Designing an antibody Fv against a bacterial ASCH domain-containing protein

The target, an ASCH domain-containing protein from bacteria: MRVMRIRRPSYDAIMAGQKTLEVRVGYDHIKRYQGGEVIQLETSGASATLRIKAIRTYANFEEMLAVEEWQKIAPDAGDASTALRLIREIYPPEKEALGVYVFEVEPVTD

The starting heavy and light chains, each numbered sequentially: VH: EVQLVESGGGVVQPGRSLRLSCAASGFTYKVYAMHWVRQAPGRGLEWVAVIYIVLDTTHYVDSVKGRFTISRDNSKNTLYLQMNSLRAEDTAVYFCASQQYRDNITKTYWGQGTLVTVSS VL: DIQMTQSPSSLSASVGDRVTITCRASQSVLQFLNWYQQKPGKAPNLLIFAASNLQSGVPSRFSGSGSGTEFTLTISSLQPEDFAAYYCLQYNGYPYTFGQGTRLEIK

The two are predicted to dock like this:
């Protein structure tokens, strides 16, 4: 089972059902995930099991935000332009150029 | 089905302006981007501009920057291209294209084109 | 700008032939390349998106392959309706750029 590490506020938003979309860039290890895969989501002091429902790819964050609901990516951003700015603070242009991967996820419940 | 119809083309002198319209009809899916693409007589396709709906951001080919403006009227489901300071090299058939999203599937719809001729 | 160079620029072929058209990018466009078909007097029609994905409603004789800088459109058994112009488009970087086109004619 692959482990995906995430910042605690995003972890909490996923577990609360506010966030269903996790955004990454095309590092080699990111490209190995598959739709339907079950993964371990980890953060400081917590972990959970998720299912990857779908993986979608985009050339850049602008094209991604044209299709995806920014509220499901960054529920506290307030608008799409703020979501874009926050994402680009995490991933500078050379990382964005690796291609954009959106993971649609859901917690696995017993 | 979605249909796109361009209008506003015609014959104009260099330096003048035209405004192209692209009206959508049929069921409207979530439109996420709209484009203008042009084709000079006997030549290949050239991408001109895009507008993204959610971010309201635009990009242009360099040859039209500062002269052309892409815009959209959400209430009328209509795309516009304001073309100022027209040049002979802007002579082309102008196509609009709509990128739409439904049920995790994207589709692109094209209009039939409108001819713009810039000549003395 | 990312330049797209198609080859060949024109091609004569017979019904039933296998046809390949290539598109080369001046820098990597990853998988962000589309193929379009255009018949005279008509708008372009999307065949292949993201290098290799067949658009809904397009016959399975069309296929696409490649990534990075080199891409190929293949028609496995040419039909009469396939005589048209073909264009690649990269959408990895702005401005989006088309190849110069390939005219496919009946022999």
């Amino acid at each position: 089972m692959r482990v995906m590490r995430i910042r605690r506020p995003s972890y909490d938003a996923i577990m609360a059902g506010q966030k269903t979309l996790e955004v990454r860039v095309g590092y080699d290890h990111i490209k190995r995930y598959q739709g339907g895969e079950v993964i371990q989501l980890e953060t400081s002091g917590a972990s959970a099991t998720l299912r990857i429902k779908a993986i979608r790819t985009y050339a850049n964050f602008e094209e991604m935000l044209a299709v995806e609901e920014w509220q499901k990516i960054a529920p506290d951003a307030g608008d799409a332009s703020t979501a874009l700015r926050l994402i680009r603070e995490i991933y500078p242009p050379e990382k964005e150029a690796l291609g954009v991967y959106v993971f649609e996820v859901e917690p696995v419940t017993d | 089905e979605v249909q796109l119809v361009e209008s506003g083309g015609g014959v104009v002198q260099p330096g003048r302006s035209l405004r192209l319209s692209c009206a959508a009809s049929g069921f409207t899916y979530k439109v996420y981007a709209m484009h203008w693409v042009r084709q000079a007589p006997g030549r290949g396709l050239e991408w001109v501009a895009v507008i993204y709906i959610v971010l309201d951001t635009t990009h242009y080919v360099d040859s039209v920057k500062g002269r052309f403006t892409i815009s959209r009227d959400n209430s009328k489901n209509t795309l516009y291209l304001q073309m100022n300071s027209l040049r002979a090299e802007d002579t082309a058939v102008y196509f609009c294209a709509s990128q739409q999203y439904r049920d995790n599937i994207t589709k692109t719809y094209w209009g039939q084109g409108t001819l713009v001729t810039v000549s003395s | 700008d990312i330049q797209m160079t198609q080859s060949p620029s024109s091609l004569s072929a017979s019904v039933g032939d296998r046809v390949t058209i290539t598109c080369r990018a001046s820098q990597s466009v990853l998988q962000f390349l589309n193929w379009y078909q255009q018949k005279p007097g008509k708008a372009p029609n999307l065949l292949i998106f993201a290098a290799s994905n067949l658009q809904s409603g397009v016959p399975s004789r069309f296929s696409g392959s490649g990534s990075g800088t080199e891409f190929t459109l293949t028609i496995s058994s040419l039909q009469p309706e396939d005589f048209a112009a073909y264009y690649c488009l990269q959408y990895n970087g702005y401005p989006y750029t088309f190849g110069q086109g390939t005219r496919l004619e009946i022999k």

All structures and binding outcomes here are computed predictions, not experimental measurements.

1. Light Phe32 to His is predicted to be very harmful. In the starting design, this CDR-L1 phenylalanine lies against target Tyr58 and Ala59, where a strand runs into a loop. With histidine, the complex cannot be modelled with confidence. The smaller, more polar ring is probably a poor partner for this patch.

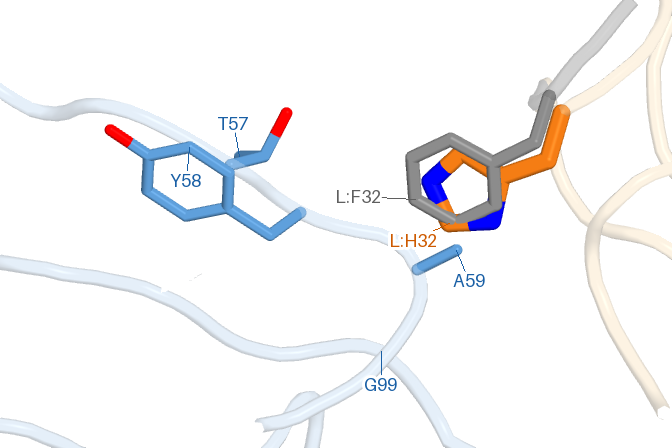
Light Phe32 to His near target Thr57, Tyr58, Ala59 and Gly99, with the old side chain gray, the new one orange and the target blue. Here and below, any dashes link polar atoms that lie close in one sampled model; the text goes by what most predictions agree on, which may be fewer bonds.

2. Heavy Met34 to Leu comes out ahead in the prediction. Neither side chain at this CDR-H1 position keeps contact with the target. Elsewhere, light Tyr94 gains a hydrogen bond to target Asn60, heavy Leu55 trades target Glu62 for Ser81, and heavy Thr57 rests against Glu62 instead of hydrogen bonding to it. The benefit seems indirect, perhaps through the packing beneath the loops. This variant becomes the parent sequence.

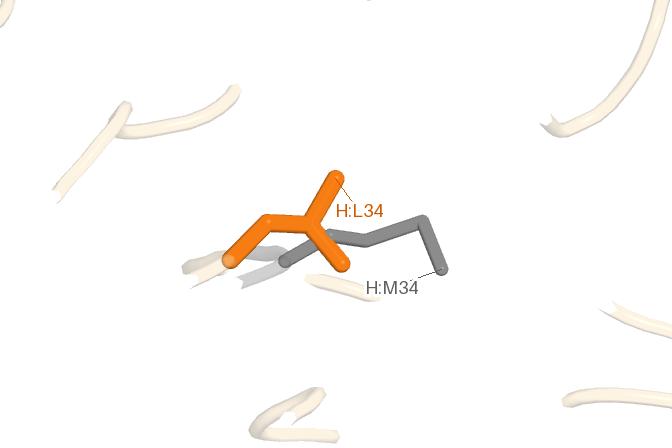
Heavy Met34 to Leu, with no target residue close enough to be drawn.

3. With heavy Tyr101 to Arg, the Fv is expected to be a stronger binder. The CDR-H3 tyrosine packs only against target Val67. Arginine keeps that contact, reaches target Tyr58, hydrogen bonds to the backbone of target Thr57 and forms a salt bridge with target Glu63. Its long stem and charged tip plausibly suit a site that mixes nonpolar surface with hydrogen bond acceptors. The mutation joins heavy Leu34 in the parent sequence.

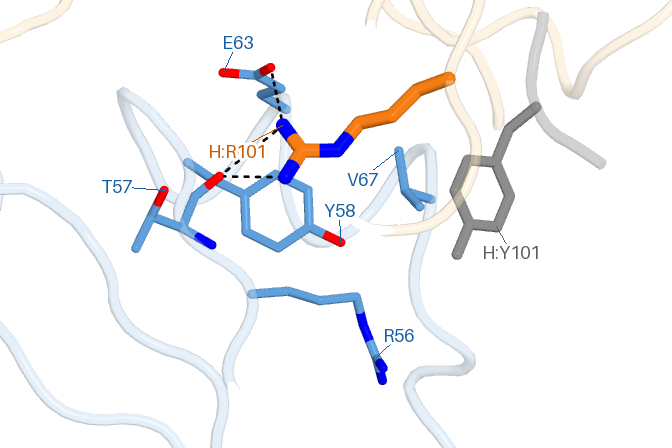
Heavy Tyr101 to Arg, shown with target Arg56, Thr57, Tyr58, Glu63 and Val67.

4. Light Phe32 to Tyr is computed to be unfavorable. Tyrosine still covers target Tyr58 and Ala59 and adds a hydrogen bond to the Tyr58 backbone, but it loses the contact that phenylalanine now makes with target Gly99. A hydroxyl must shed water to enter an interface, and the new bond may not repay that cost.

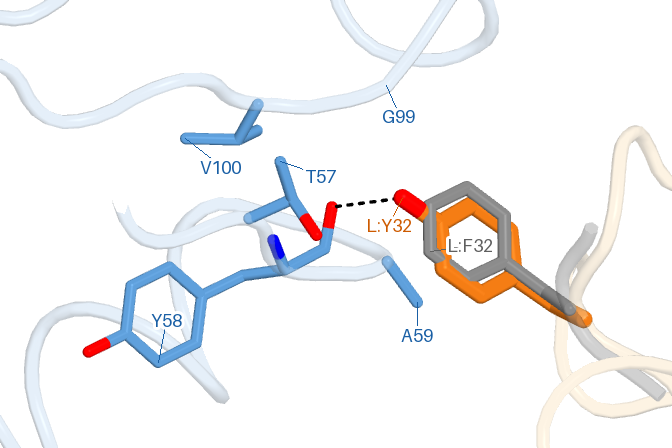
Light Phe32 to Tyr among target Thr57, Tyr58, Ala59, Gly99 and Val100.

5. Light Phe32 to Leu falls far behind in the prediction. No reliable arrangement of the complex emerges to replace the phenylalanine's fit against target Tyr58, Ala59 and Gly99. Since leucine is also hydrophobic, the result suggests that the size and flat face of the ring matter too.

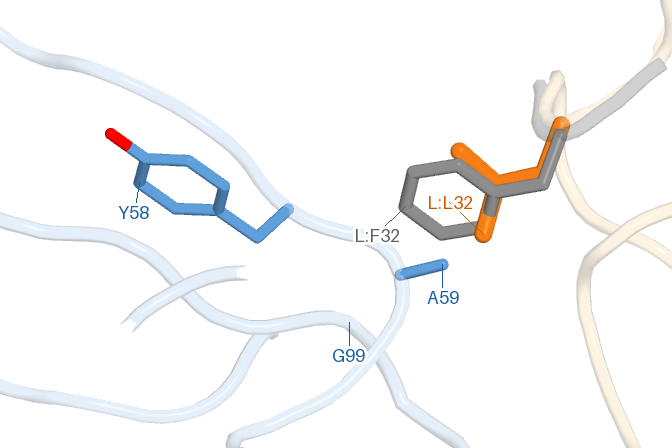
Light Phe32 to Leu, overlaid on the earlier design's pose beside target Tyr58, Ala59 and Gly99.

6. Heavy Tyr52 to Arg is predicted to be strongly deleterious. Both residues at this CDR-H2 position lie against Glu62 and Glu63 on a target helix, and arginine adds a salt bridge to Glu63. However, heavy Lys30, Tyr32 and Leu55 lose contact with target Val67, Glu63 and Leu65, respectively. The rigid ring may seat the helix in a way that a flexible chain cannot, even with a complementary charge.

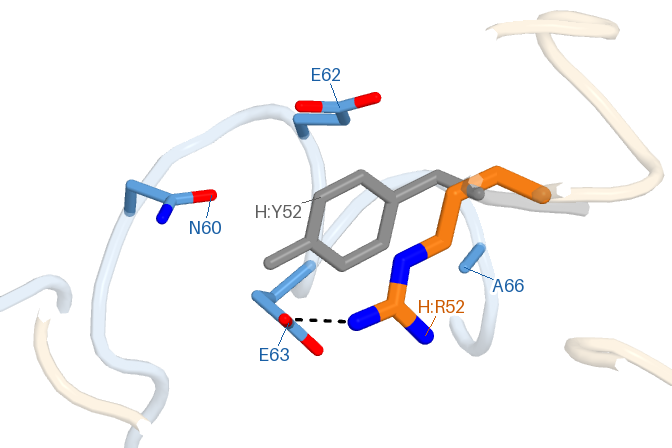
Heavy Tyr52 to Arg beside target Asn60, Glu62, Glu63 and Ala66.

7. For heavy Arg101 to Asp, the expectation is a much weaker binder. Arginine links target Thr57, Tyr58, Glu63 and Val67, whereas the aspartate variant has no dependable modelled position on the target. Aspartate is probably too short to span these residues, and it would put a negative charge near Glu63.

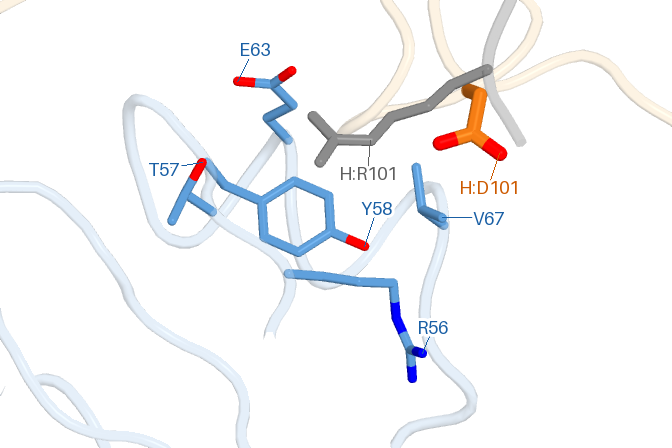
Heavy Arg101 to Asp, overlaid on the earlier design's pose with target Arg56, Thr57, Tyr58, Glu63 and Val67.

8. Heavy Asp103 to Glu is predicted to be neutral. The CDR-H3 aspartate only grazes target Arg56, while the longer glutamate reaches it to form a salt bridge. Ion pairs at the edge of an interface compete with water, which may be why this one adds nothing. The parent sequence keeps aspartate.

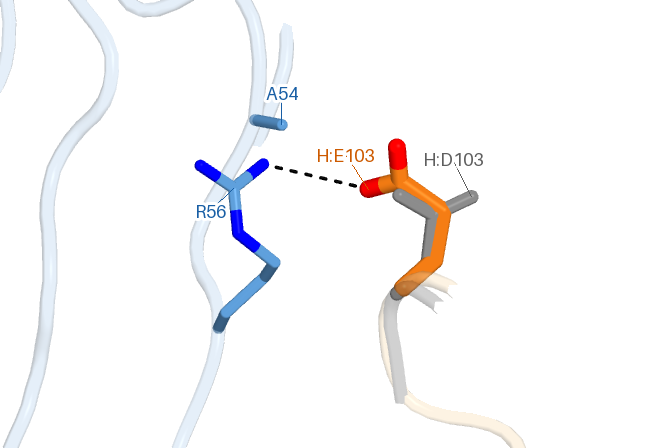
Heavy Asp103 to Glu near target Ala54 and Arg56.

9. Heavy Val31 to Ile leaves the prediction essentially level. The CDR-H1 valine just brushes target Ala66, and isoleucine makes no lasting contact despite its extra carbon. The position seems to contribute little, and the parent sequence is unchanged.

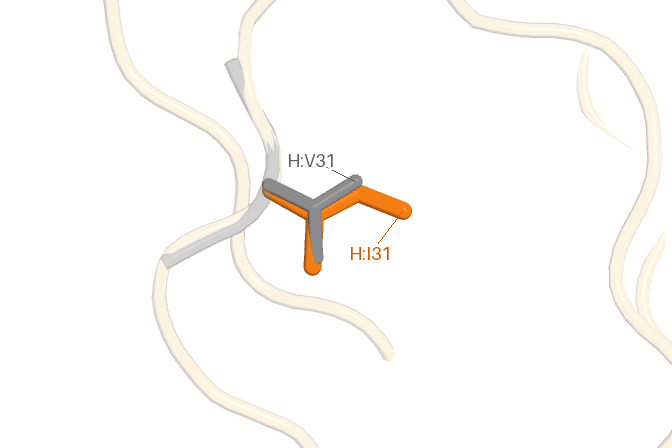
Heavy Val31 to Ile, with no target residue within drawing range.

10. Heavy Asp103 to Ser is predicted to be harmless, though no improvement. Serine, like aspartate, has only a glancing contact with target Arg56. Removing the charge matters as little as extending it did, so pairing with Arg56 appears dispensable. Aspartate stays.

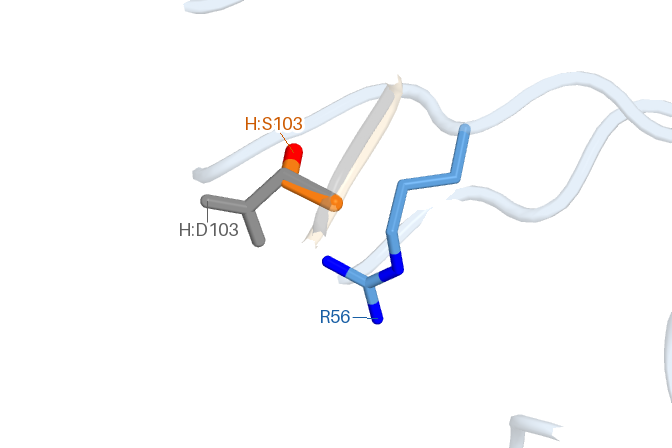
Heavy Asp103 to Ser next to target Arg56.

11. Heavy Val54 to Leu comes out behind in the prediction. The CDR-H2 valine rests on target Ala66. Leucine instead meets target Leu65, Ala80, Ser81 and Leu84, and its backbone hydrogen bonds to Ser81. The whole Fv shifts, with heavy Lys30 and Tyr32 leaving target Val67 and heavy Tyr52 leaving target Glu63. The new contacts seem to come at the expense of a better grip on that helix.

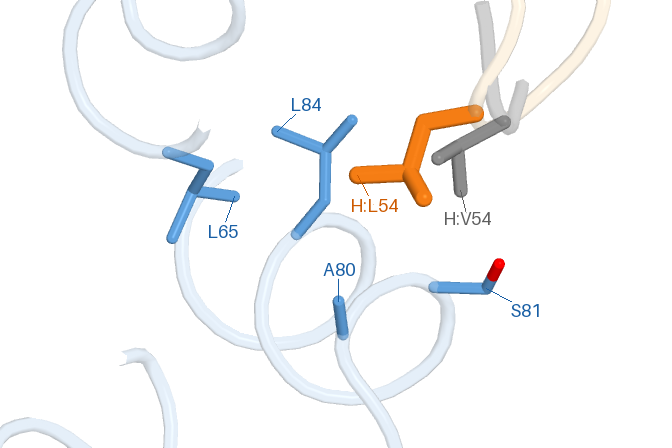
Heavy Val54 to Leu with target Leu65, Ala80, Ser81 and Leu84, the old binder overlaid on the new pose.

12. Heavy Arg101 to Leu is computed to be highly unfavorable. Leucine hardly reaches target Val67 and gives up arginine's packing on target Tyr58, its hydrogen bond to the target Thr57 backbone and its salt bridge to target Glu63. Alongside tyrosine and aspartate, this suggests that the position needs both reach and a hydrogen bond donor, ideally a positively charged one.

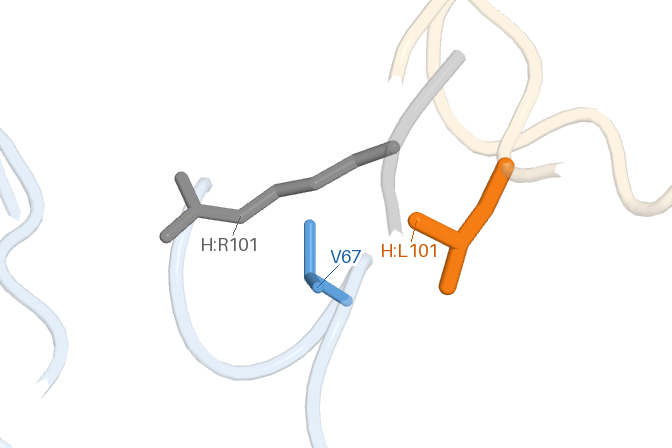
Heavy Arg101 to Leu near target Val67, the old binder overlaid on the new pose.

13. The heavy Val54 to Pro variant is expected to be a far weaker binder. Proline gives up valine's contact with target Ala66 and only skims target Leu65 and Ala80. Heavy Thr57 loses its hydrogen bond to target Glu62, and heavy Arg101 comes close to the like-charged target Arg56. Proline restricts the backbone and may distort CDR-H2, so, as with leucine, the cost probably arises beyond the mutated position.

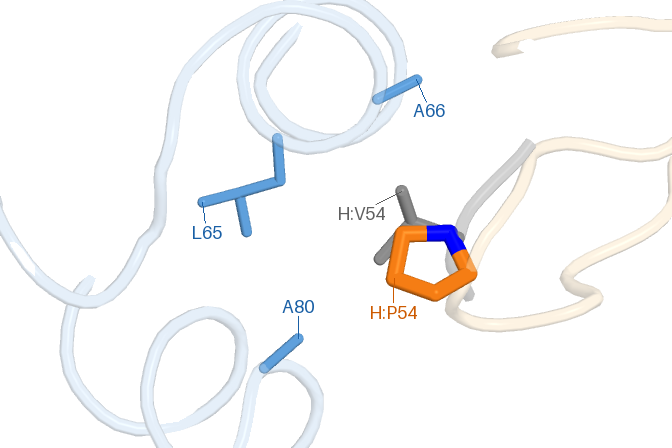
Heavy Val54 to Pro beside target Leu65, Ala66 and Ala80.

14. Light Asn92 to Lys is predicted to be beneficial. The CDR-L3 asparagine scarcely reaches target Ala97, whereas lysine hydrogen bonds to the backbone of that helical residue. Across the interface, heavy Arg101 gains a hydrogen bond to the target Val67 backbone, and heavy Tyr52 takes up contact with target Ala66 as heavy Val54 lets go. Both the longer reach and this resettling may contribute. The mutation is carried into the parent sequence.

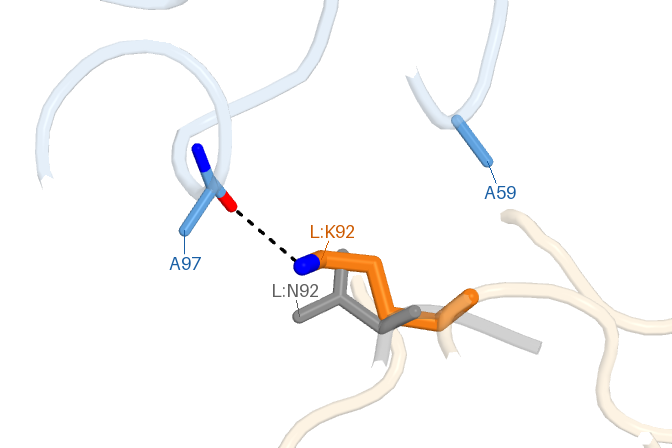
Light Asn92 to Lys with target Ala59 and Ala97.

15. Light Phe32 to Asn is computed to be unfavorable. In the current parent sequence, phenylalanine covers target Thr57, Tyr58 and Ala59. Asparagine holds none of them, and the Fv shifts, with heavy Tyr32 and Tyr52 losing target Ala66. This again points to a large, nonpolar ring helping to position the Fv.

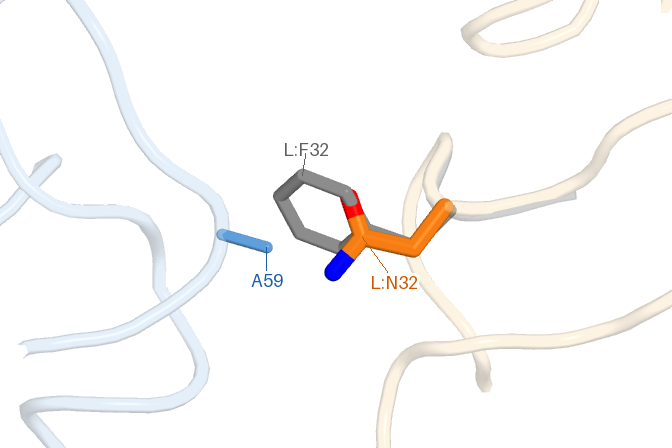
Light Phe32 to Asn near target Ala59, the old binder overlaid on the new pose.

16. Light Lys92 to Gln is expected to give a weaker binder. Glutamine also hydrogen bonds to the backbone of target Ala97, so that bond alone does not explain lysine's advantage. Heavy Arg101 loses its bond to the target Val67 backbone, and heavy Leu55 leaves target Glu62. Lysine's charge or extra length may matter, but the local contacts do not settle it.

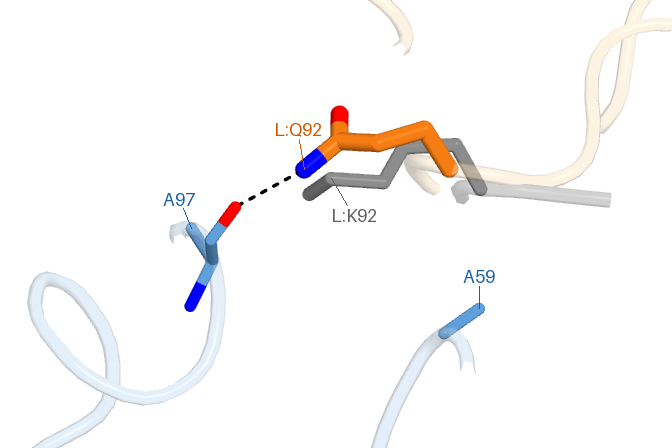
Light Lys92 to Gln with target Ala59 and Ala97.

17. Heavy His59 to Asn is predicted to be harmful. The CDR-H2 histidine both lies against target Glu62 and hydrogen bonds to it, and the shorter asparagine does neither. Heavy Thr57 also loses its hydrogen bond to Glu62, while heavy Tyr52 and Leu55 lose their packing on it. Histidine appears to hold together a cluster around this glutamate.

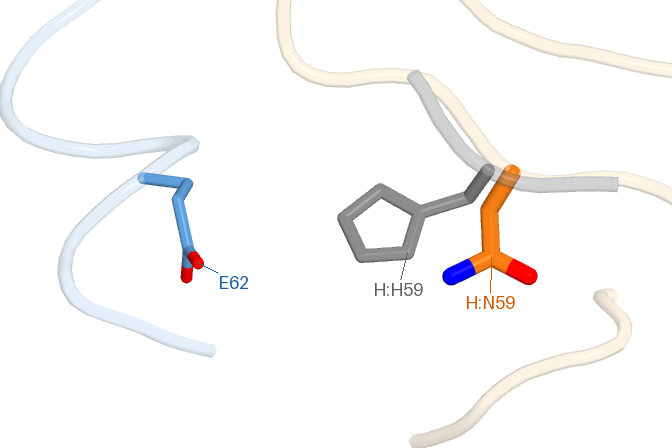
Heavy His59 to Asn beside target Glu62.

18. Light Tyr94 to Gly ends up far behind in the prediction. The CDR-L3 tyrosine touches target Asn60, Glu62 and Glu63 only lightly, and glycine makes no persistent contact. Yet heavy Tyr52, Leu55 and Thr57 again lose their packing or hydrogen bonding with Glu62. The ring may buttress these neighbors, and glycine may also loosen the loop.

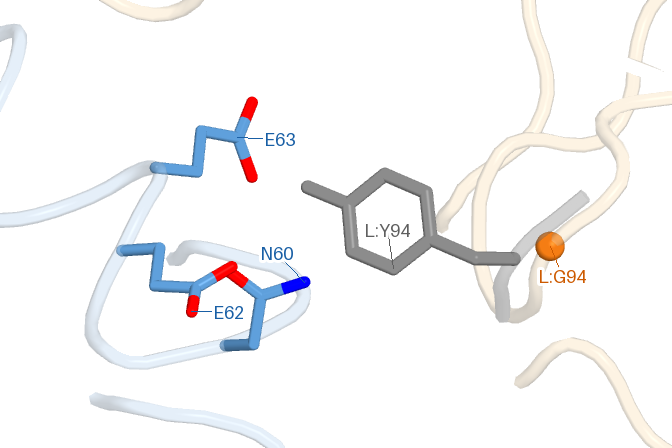
Light Tyr94 to Gly near target Asn60, Glu62 and Glu63.

The best design is that of variant 14, combining heavy Met34 to Leu, heavy Tyr101 to Arg and light Asn92 to Lys. It is expected to be a much stronger binder than the starting design, and its interface is modelled with confidence.

Its sequence is: VH: EVQLVESGGGVVQPGRSLRLSCAASGFTYKVYALHWVRQAPGRGLEWVAVIYIVLDTTHYVDSVKGRFTISRDNSKNTLYLQMNSLRAEDTAVYFCASQQRRDNITKTYWGQGTLVTVSS VL: DIQMTQSPSSLSASVGDRVTITCRASQSVLQFLNWYQQKPGKAPNLLIFAASNLQSGVPSRFSGSGSGTEFTLTISSLQPEDFAAYYCLQYKGYPYTFGQGTRLEIK

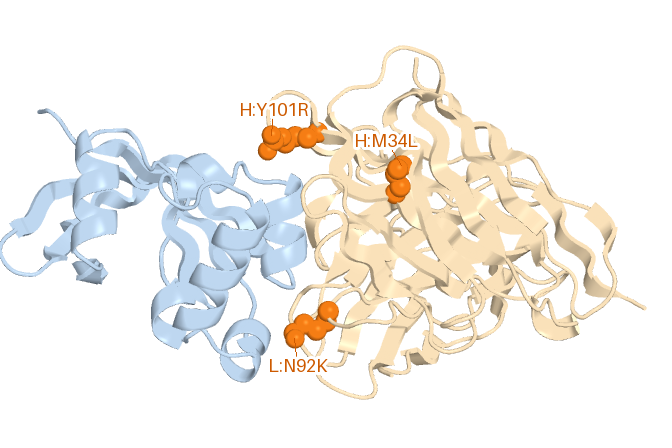
The whole final complex, with the target pale blue, the binder pale orange and the side chains that differ from the start as orange spheres.

For this target, the predictions favor a binder that grips the helix from Glu62 to Val67. Target Glu62 takes hydrogen bonds from heavy Thr57 and His59, and target Glu63 from heavy Tyr52 and light Tyr96. Heavy Tyr32 covers target Ala66 and Val67, while heavy Leu55 extends to target Ala80 and Leu84. Heavy position 101 favors a long, positive side chain, although in the final model the arginine engages target Val67 and its backbone rather than Glu63.

On the light chain, the predictions favor phenylalanine at position 32 against target Thr57 to Ala59, and lysine at position 92 reaching the target Ala97 backbone. Light Leu30 and Gln31 add contacts with target Leu98 and Thr57, respectively. In supporting roles, heavy Leu34, heavy Val54 and light Tyr94 are preferred, while heavy positions 31 and 103 tolerate the changes tried.

The predictions disfavor polar or aliphatic substitutes for light Phe32, acidic or short nonpolar residues at heavy position 101, leucine or proline at heavy position 54, and removing the rings of heavy Tyr52, heavy His59 or light Tyr94. A new salt bridge or hydrogen bond is unlikely to be worth disturbing the contacts around target Glu62 and Glu63.